Nanobody variants against a PAAR domain-containing protein

The target was a PAAR domain-containing protein from Burkholderiaceae: MKSPIRKGDKLQHGGEVSSGSPWTEFLSKPLARKGDDAICDLHGPTVIDEGADHFADRDNKPFALDGHRCACGCQLISSLQNVHIE

The starting nanobody, numbered sequentially along its chain, was: EVQLVESGGGLVQPGGSLTLSCAASGFTSGINVMAWYRQAPGKKRELVAGIARGGLPLYMDSVKGRFTISRDNAKNSVYLQMNSLRAEDTAVYYCATDDSDTDVYRFIDDFDLWGQGTLVTVSS

Every structure and every effect on binding described here came from computation, not from an experiment.

The first mutant combined L56Y and Y59Q in the binder's CDR2 with V104Y and I108L in CDR3, and was predicted to bind much worse than the start. Binder L56 had rested against a hydrophobic patch formed by target F55, F63 and I85, which may have had trouble accepting a larger, more polar tyrosine. The mutant could not be placed reliably on the target, however, so its contacts were unknown.

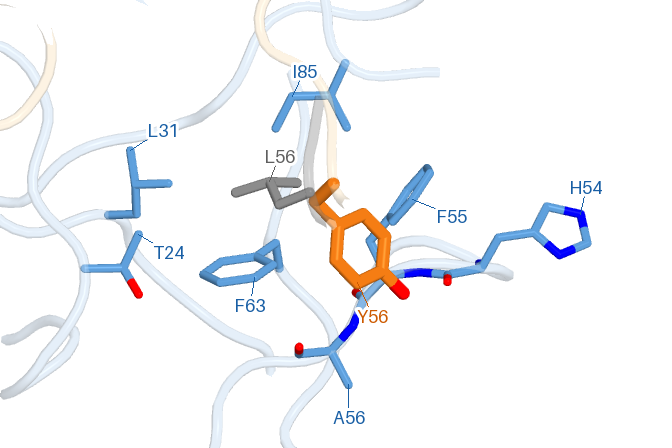
L56Y overlaid on the earlier pose near target F55, F63 and I85, with the old side chain gray, the new one orange and target residues blue. Each close-up shows one of several predicted models, with close polar atoms joined by dashes; a bond that most other predictions lack is treated as absent in the text.

With L56R, L58F, Y59N and Y105H, the nanobody was predicted to bind far more weakly. No dependable model of the complex emerged. The two binder leucines had together covered target F26, F55, F63, V83 and I85. Bringing a charged arginine to this oily surface was a plausible cost, though any of the four substitutions could have contributed.

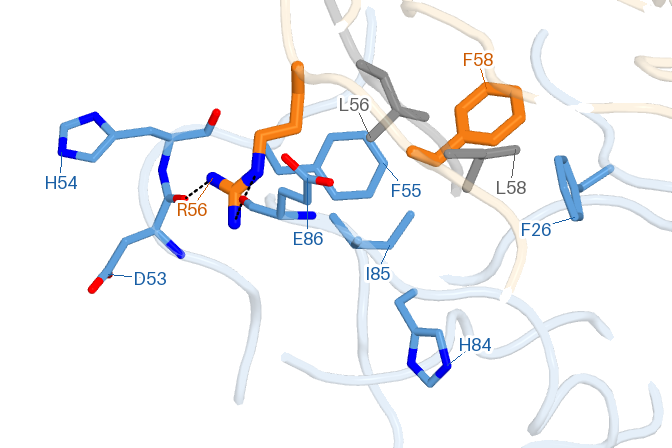
L56R and L58F with target F26, F55 and I85.

I108L alone left predicted binding about the same. Both side chains only grazed target L27, so moving a branch within this peripheral CDR3 residue seemed to matter little. The starting sequence remained the best design so far.

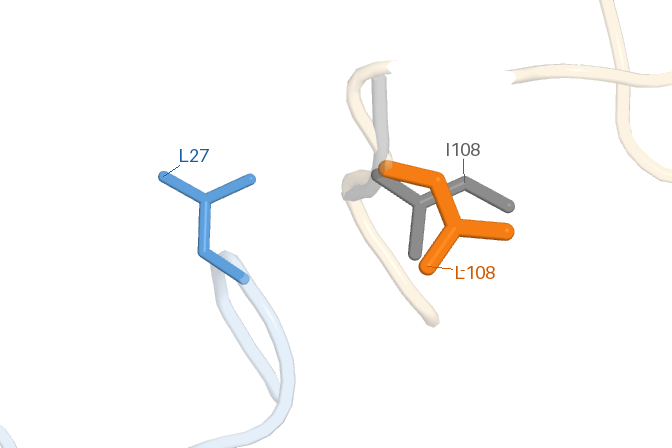
I108L beside target L27.

The CDR3 pair Y105N and F107H was predicted to bind much worse, and its position on the target was uncertain. The original residues had formed backbone hydrogen bonds along target W23, E25 and L27, while the tyrosine lay against target T24 and R58 and the phenylalanine against target F26. Smaller, more polar side chains may have given that backbone pairing too little support.

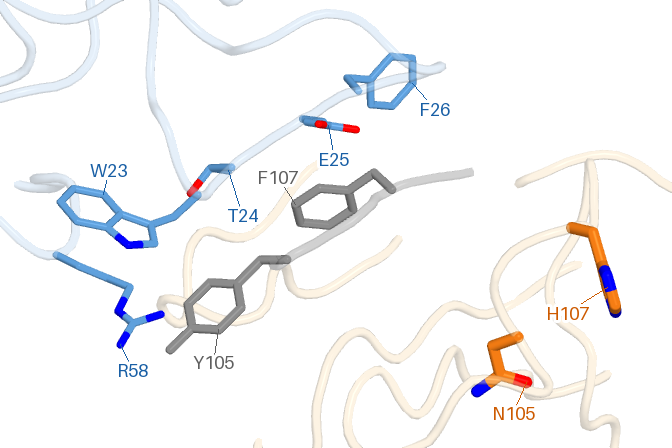
Y105N and F107H overlaid on the earlier pose, with target T24, F26 and R58.

A mutant carrying D103G and Y105D was predicted to bind better. Binder position 103 gave up its salt bridge to target R58 but kept a backbone hydrogen bond to it. The new D105 took over the salt bridge while preserving the contact with target T24 and the backbone bonds to target W23 and E25. Position 105 may be the better place from which to meet that arginine, even though binder R53 now sat near it and binder L47 lost contact with target F26. Both substitutions were carried forward.

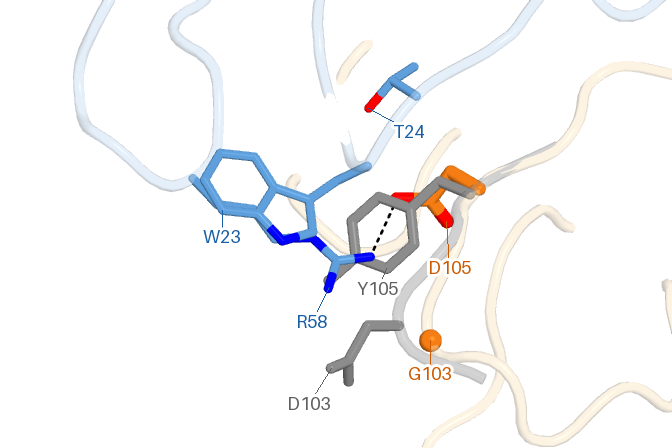
D103G and Y105D with target W23, T24 and R58.

Adding Y59F, G103R, V104Y and R106Y gave a nanobody predicted to bind far more weakly than the best design so far. Binder position 59 lost its contact with target M1, and position 103 lost its backbone bond to target R58, beside which another positive charge was probably unwelcome. The new tyrosines leaned on target W23 and E25, but the set as a whole still lost ground.

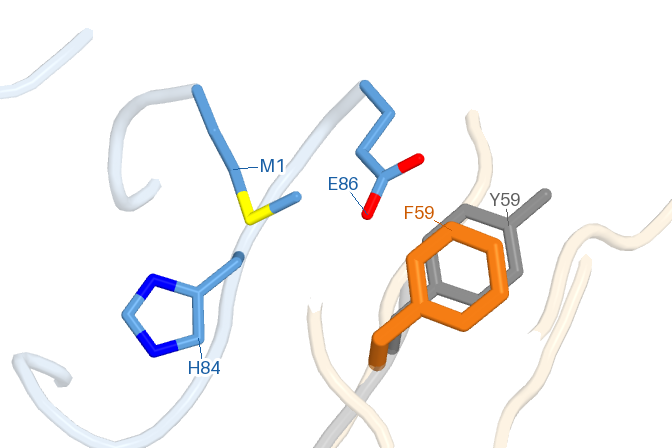
Y59F with target M1, H84 and E86.

G55S, L56Y, Y59F and F107E together were predicted to bind much worse, with no trustworthy arrangement of the two chains. Binder F107 had been in contact with target T24 and F26, and binder L56 with the patch around target F63. Making both sites more polar at once may have removed too much hydrophobic packing.

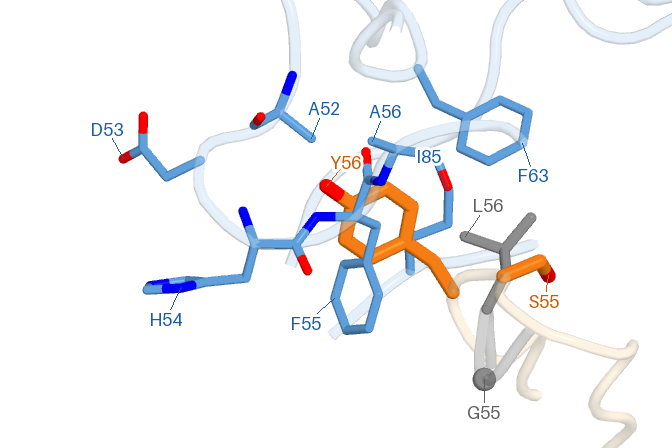
G55S and L56Y overlaid on the earlier pose, near target F55, F63 and I85.

The single CDR2 substitution L58I was predicted to bind more tightly. Leucine had touched target F26, V83 and I85, whereas isoleucine kept only F26 and V83, so the contacts alone did not explain the gain. Isoleucine branches closer to the backbone and tends to favor extended strands, which may have suited this stretch. L58I joined the best design so far.

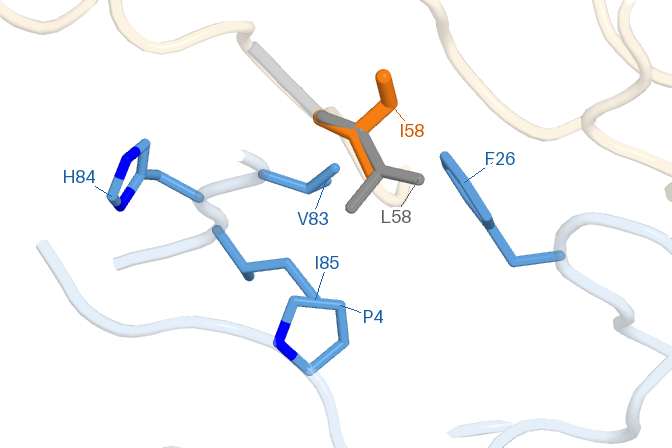
L58I with target F26, V83 and I85.

The mutant with G103E and F107L was predicted to bind far worse. Binder E103 formed a salt bridge with target R58 in place of the backbone hydrogen bond. Binder L107 kept its backbone pairing and still reached target F26, but binder D109 came away from target L27. Either the flexibility of glycine or the broad ring of phenylalanine may have been worth more than an added charge pair.

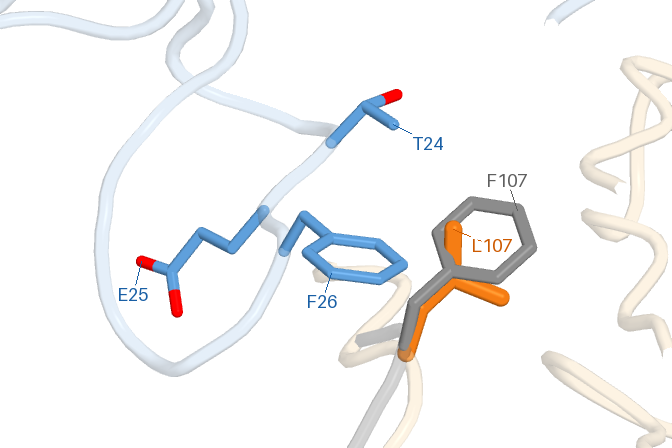
F107L with target T24, E25 and F26.

With L56F alone, the nanobody was predicted to bind more weakly. The ring retained the leucine's contacts with target F55, F63 and I85 and also reached target T24 and L31. Touching more residues did not mean a better fit, perhaps because the larger, stiffer side chain crowded a site that leucine already filled.

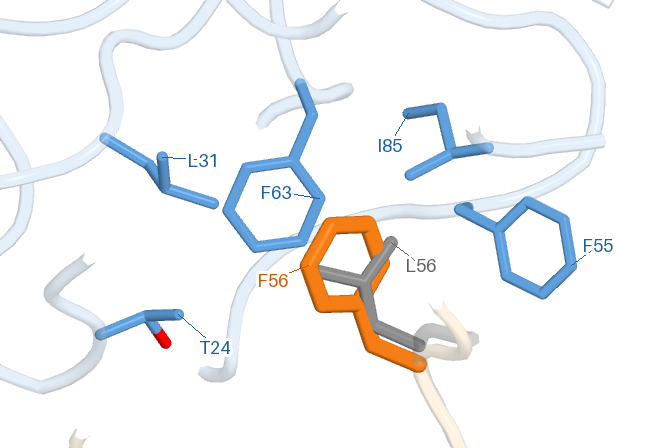
L56F among target T24, L31, F55, F63 and I85.

The next mutant combined N32D in CDR1 with D99T, V104G and F111Y in CDR3, and was predicted to bind better. Binder D32 came just within reach of target R58, where a negative charge could help. Binder G104 gave up the valine's packing against target W23 and E25 and only brushed target W23 and R58, but it may have let the loop settle more easily. Binder positions 99 and 111 made no consistent target contact before or after. No single substitution could be credited, and all four were kept.

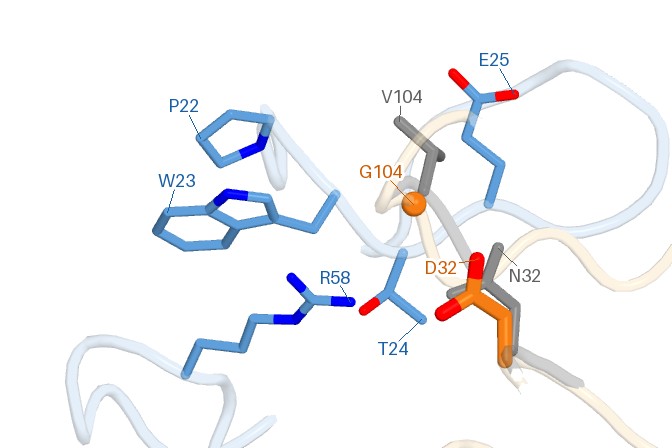
V104G and N32D with target W23, E25 and R58.

L56W, P57D, G103A and G104Y made a mutant that was predicted to bind much more weakly. Binder positions 56 and 57 both lost their hold on target F55, with the tryptophan now reaching target T24 and the aspartate bonding through its backbone to target E86. Binder Y104 settled against target W23, and binder A103 kept the backbone bond to target R58. Leaving target F55 or stiffening CDR3 could each have hurt.

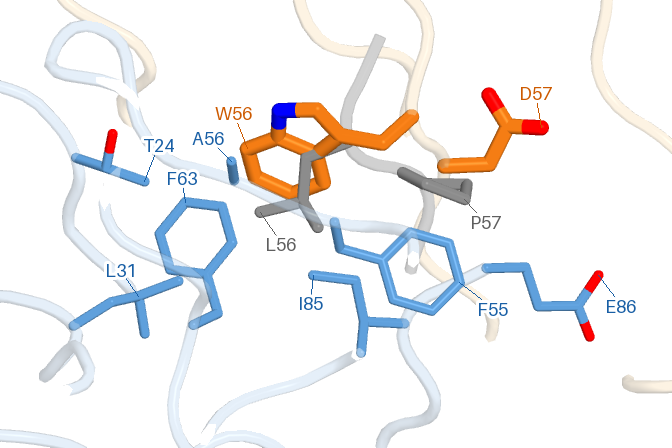
L56W and P57D with target T24, F55, F63, I85 and E86.

The P57Q mutant was predicted to bind about as well as the best design so far, and was not kept. It traded the proline's contact with target F55 for packing and a backbone hydrogen bond at target E86. Nearby, binder I58 switched from target V83 to I85, and binder L47 regained target F26. These gains and losses apparently balanced.

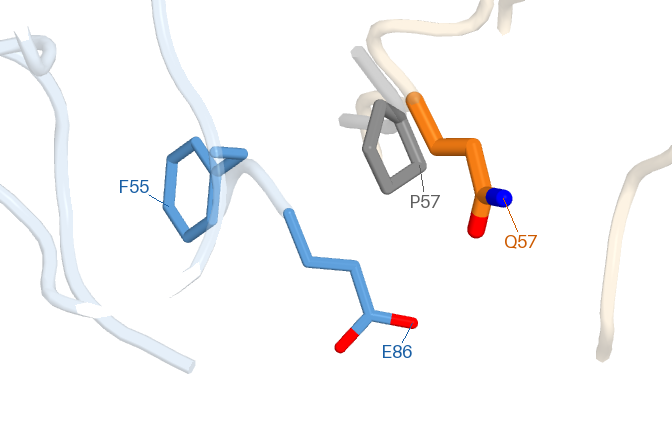
P57Q with target F55 and E86.

A mutant with R53Y, L56I, I58A and F107W was predicted to bind far worse, and the nanobody shifted on the target. Binder W107 lost the backbone bonds to target E25 and L27 along with the packing against target F26, while binder I56 kept only target F55. Removing the positive charge of binder R53 from beside target R58 did not make up the difference. Tryptophan may have been too bulky, although the trimmed or reshaped CDR2 side chains could also have caused the move.

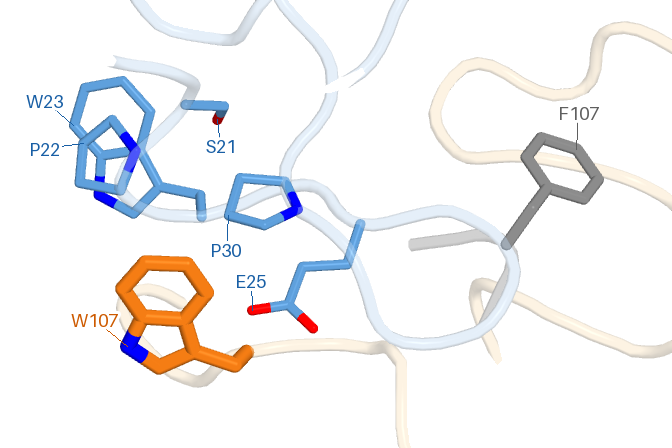
F107W near target W23 and E25, with the old binder overlaid on the new pose.

P57W on its own was predicted to bind much more weakly. Like glutamine, tryptophan exchanged target F55 for packing and a backbone bond at target E86, and binder Y59 even gained contacts with target H84 and E86. The contacts did not account for so large a drop. Since glutamine was tolerated, the bulk of tryptophan was a likelier cause than the loss of proline.

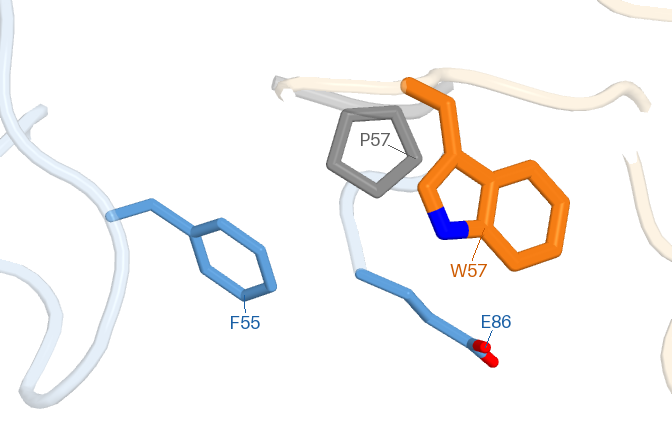
P57W with target F55 and E86.

With F107Q alone, the nanobody was predicted to bind far worse and could no longer be docked with confidence. Glutamine could in principle make the same backbone bonds to target E25 and L27, so the result pointed to the side chain. The phenyl ring lying against target F26 probably anchored this part of CDR3.

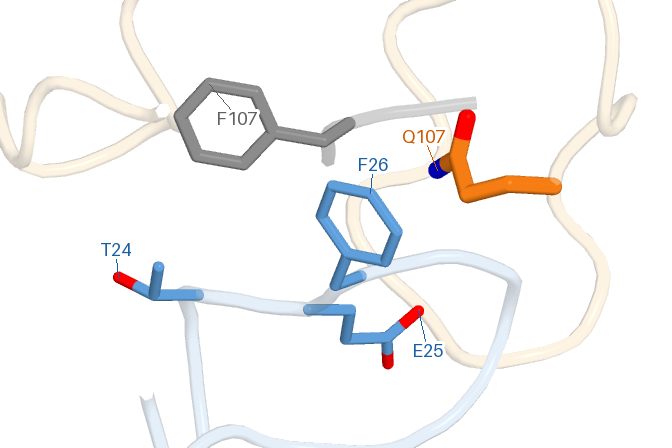
F107Q overlaid on the earlier pose, with target T24, E25 and F26.

The pair G55I and I108W was predicted to bind much worse. Binder I55 only skimmed target F55, as glycine had, while binder W108 made fuller contact with target L27. Meanwhile, a salt bridge between binder R106 and target E25 disappeared. That loss, or strain from replacing a CDR2 glycine, may have outweighed the added packing.

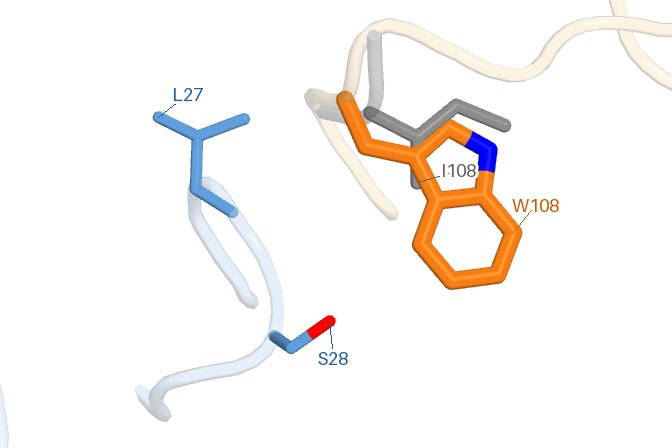
I108W with target L27 and S28.

D105Y, which restored the starting residue, was predicted to bind far more weakly. Tyrosine kept the backbone bonds to target W23 and E25 and the contact with target T24, but could only lie against target R58 where aspartate had formed a salt bridge. With binder D103 already gone, the arginine was left without that bridge. This single substitution supported the value of a negative charge at position 105.

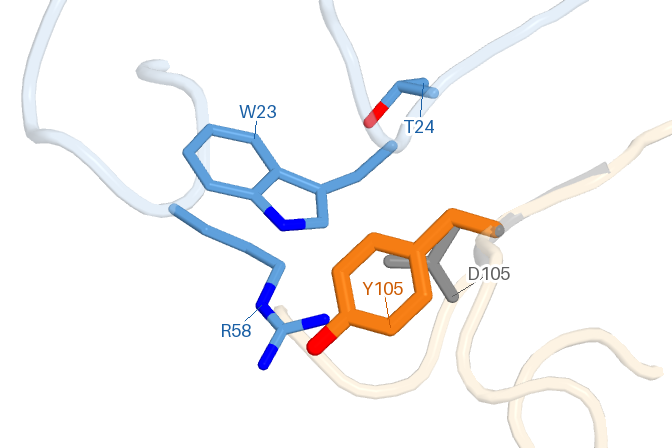
D105Y with target W23, T24 and R58.

P57A combined with S100E was predicted to bind worse. Alanine lost the proline's packing against target F55 and made only glancing contact with target H84, I85 and E86, without the backbone bond that glutamine had gained. Binder position 100 had no stable target contact in either form, though an effect of its new charge could not be excluded.

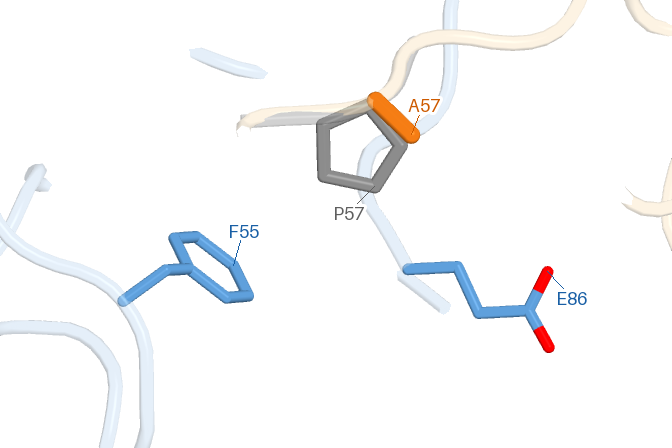
P57A with target F55 and E86.

The best design overall carried N32D, L58I, D99T, D103G, V104G, Y105D and F111Y. It was predicted to bind far better than the start, and its interface was modelled with confidence.

Its sequence was: EVQLVESGGGLVQPGGSLTLSCAASGFTSGIDVMAWYRQAPGKKRELVAGIARGGLPIYMDSVKGRFTISRDNAKNSVYLQMNSLRAEDTAVYYCATDTSDTGGDRFIDDYDLWGQGTLVTVSS

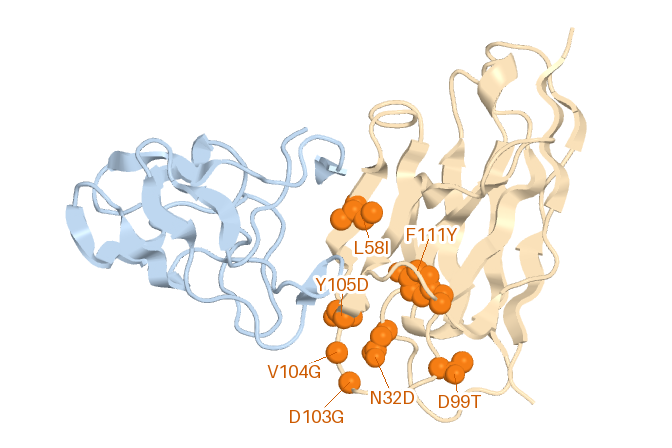
The final complex, with the target pale blue, the binder pale orange and the side chains that differ from the start as orange spheres.

Taken together, the predictions favored a binder that paired its backbone with two stretches of this target. Binder positions 105 and 107 bonded along target W23, E25 and L27, while binder Y59 and D61 bonded to target H84 and N82. The preferred hydrophobic side chains were phenylalanine at binder position 107 against target F26, isoleucine at 58 against target F26 and V83, and leucine at 56 against target F55, F63 and I85. Binder position 57 accepted proline or glutamine.

Around target R58, the predictions favored aspartate at binder position 105 for a salt bridge. Glycines at binder positions 103 and 104 and aspartate at 32 belonged to the best design, but none was tested alone. Binder R106 supplied a complementary charge for target E25.

The predictions argued against large rings at binder position 56, tryptophan at 57 and giving up the charge at 105. Every mutant that replaced binder F107 also fared much worse, though only glutamine was tried in isolation. Well-fitted hydrophobic side chains and a well-placed negative charge did more for predicted binding than added bulk.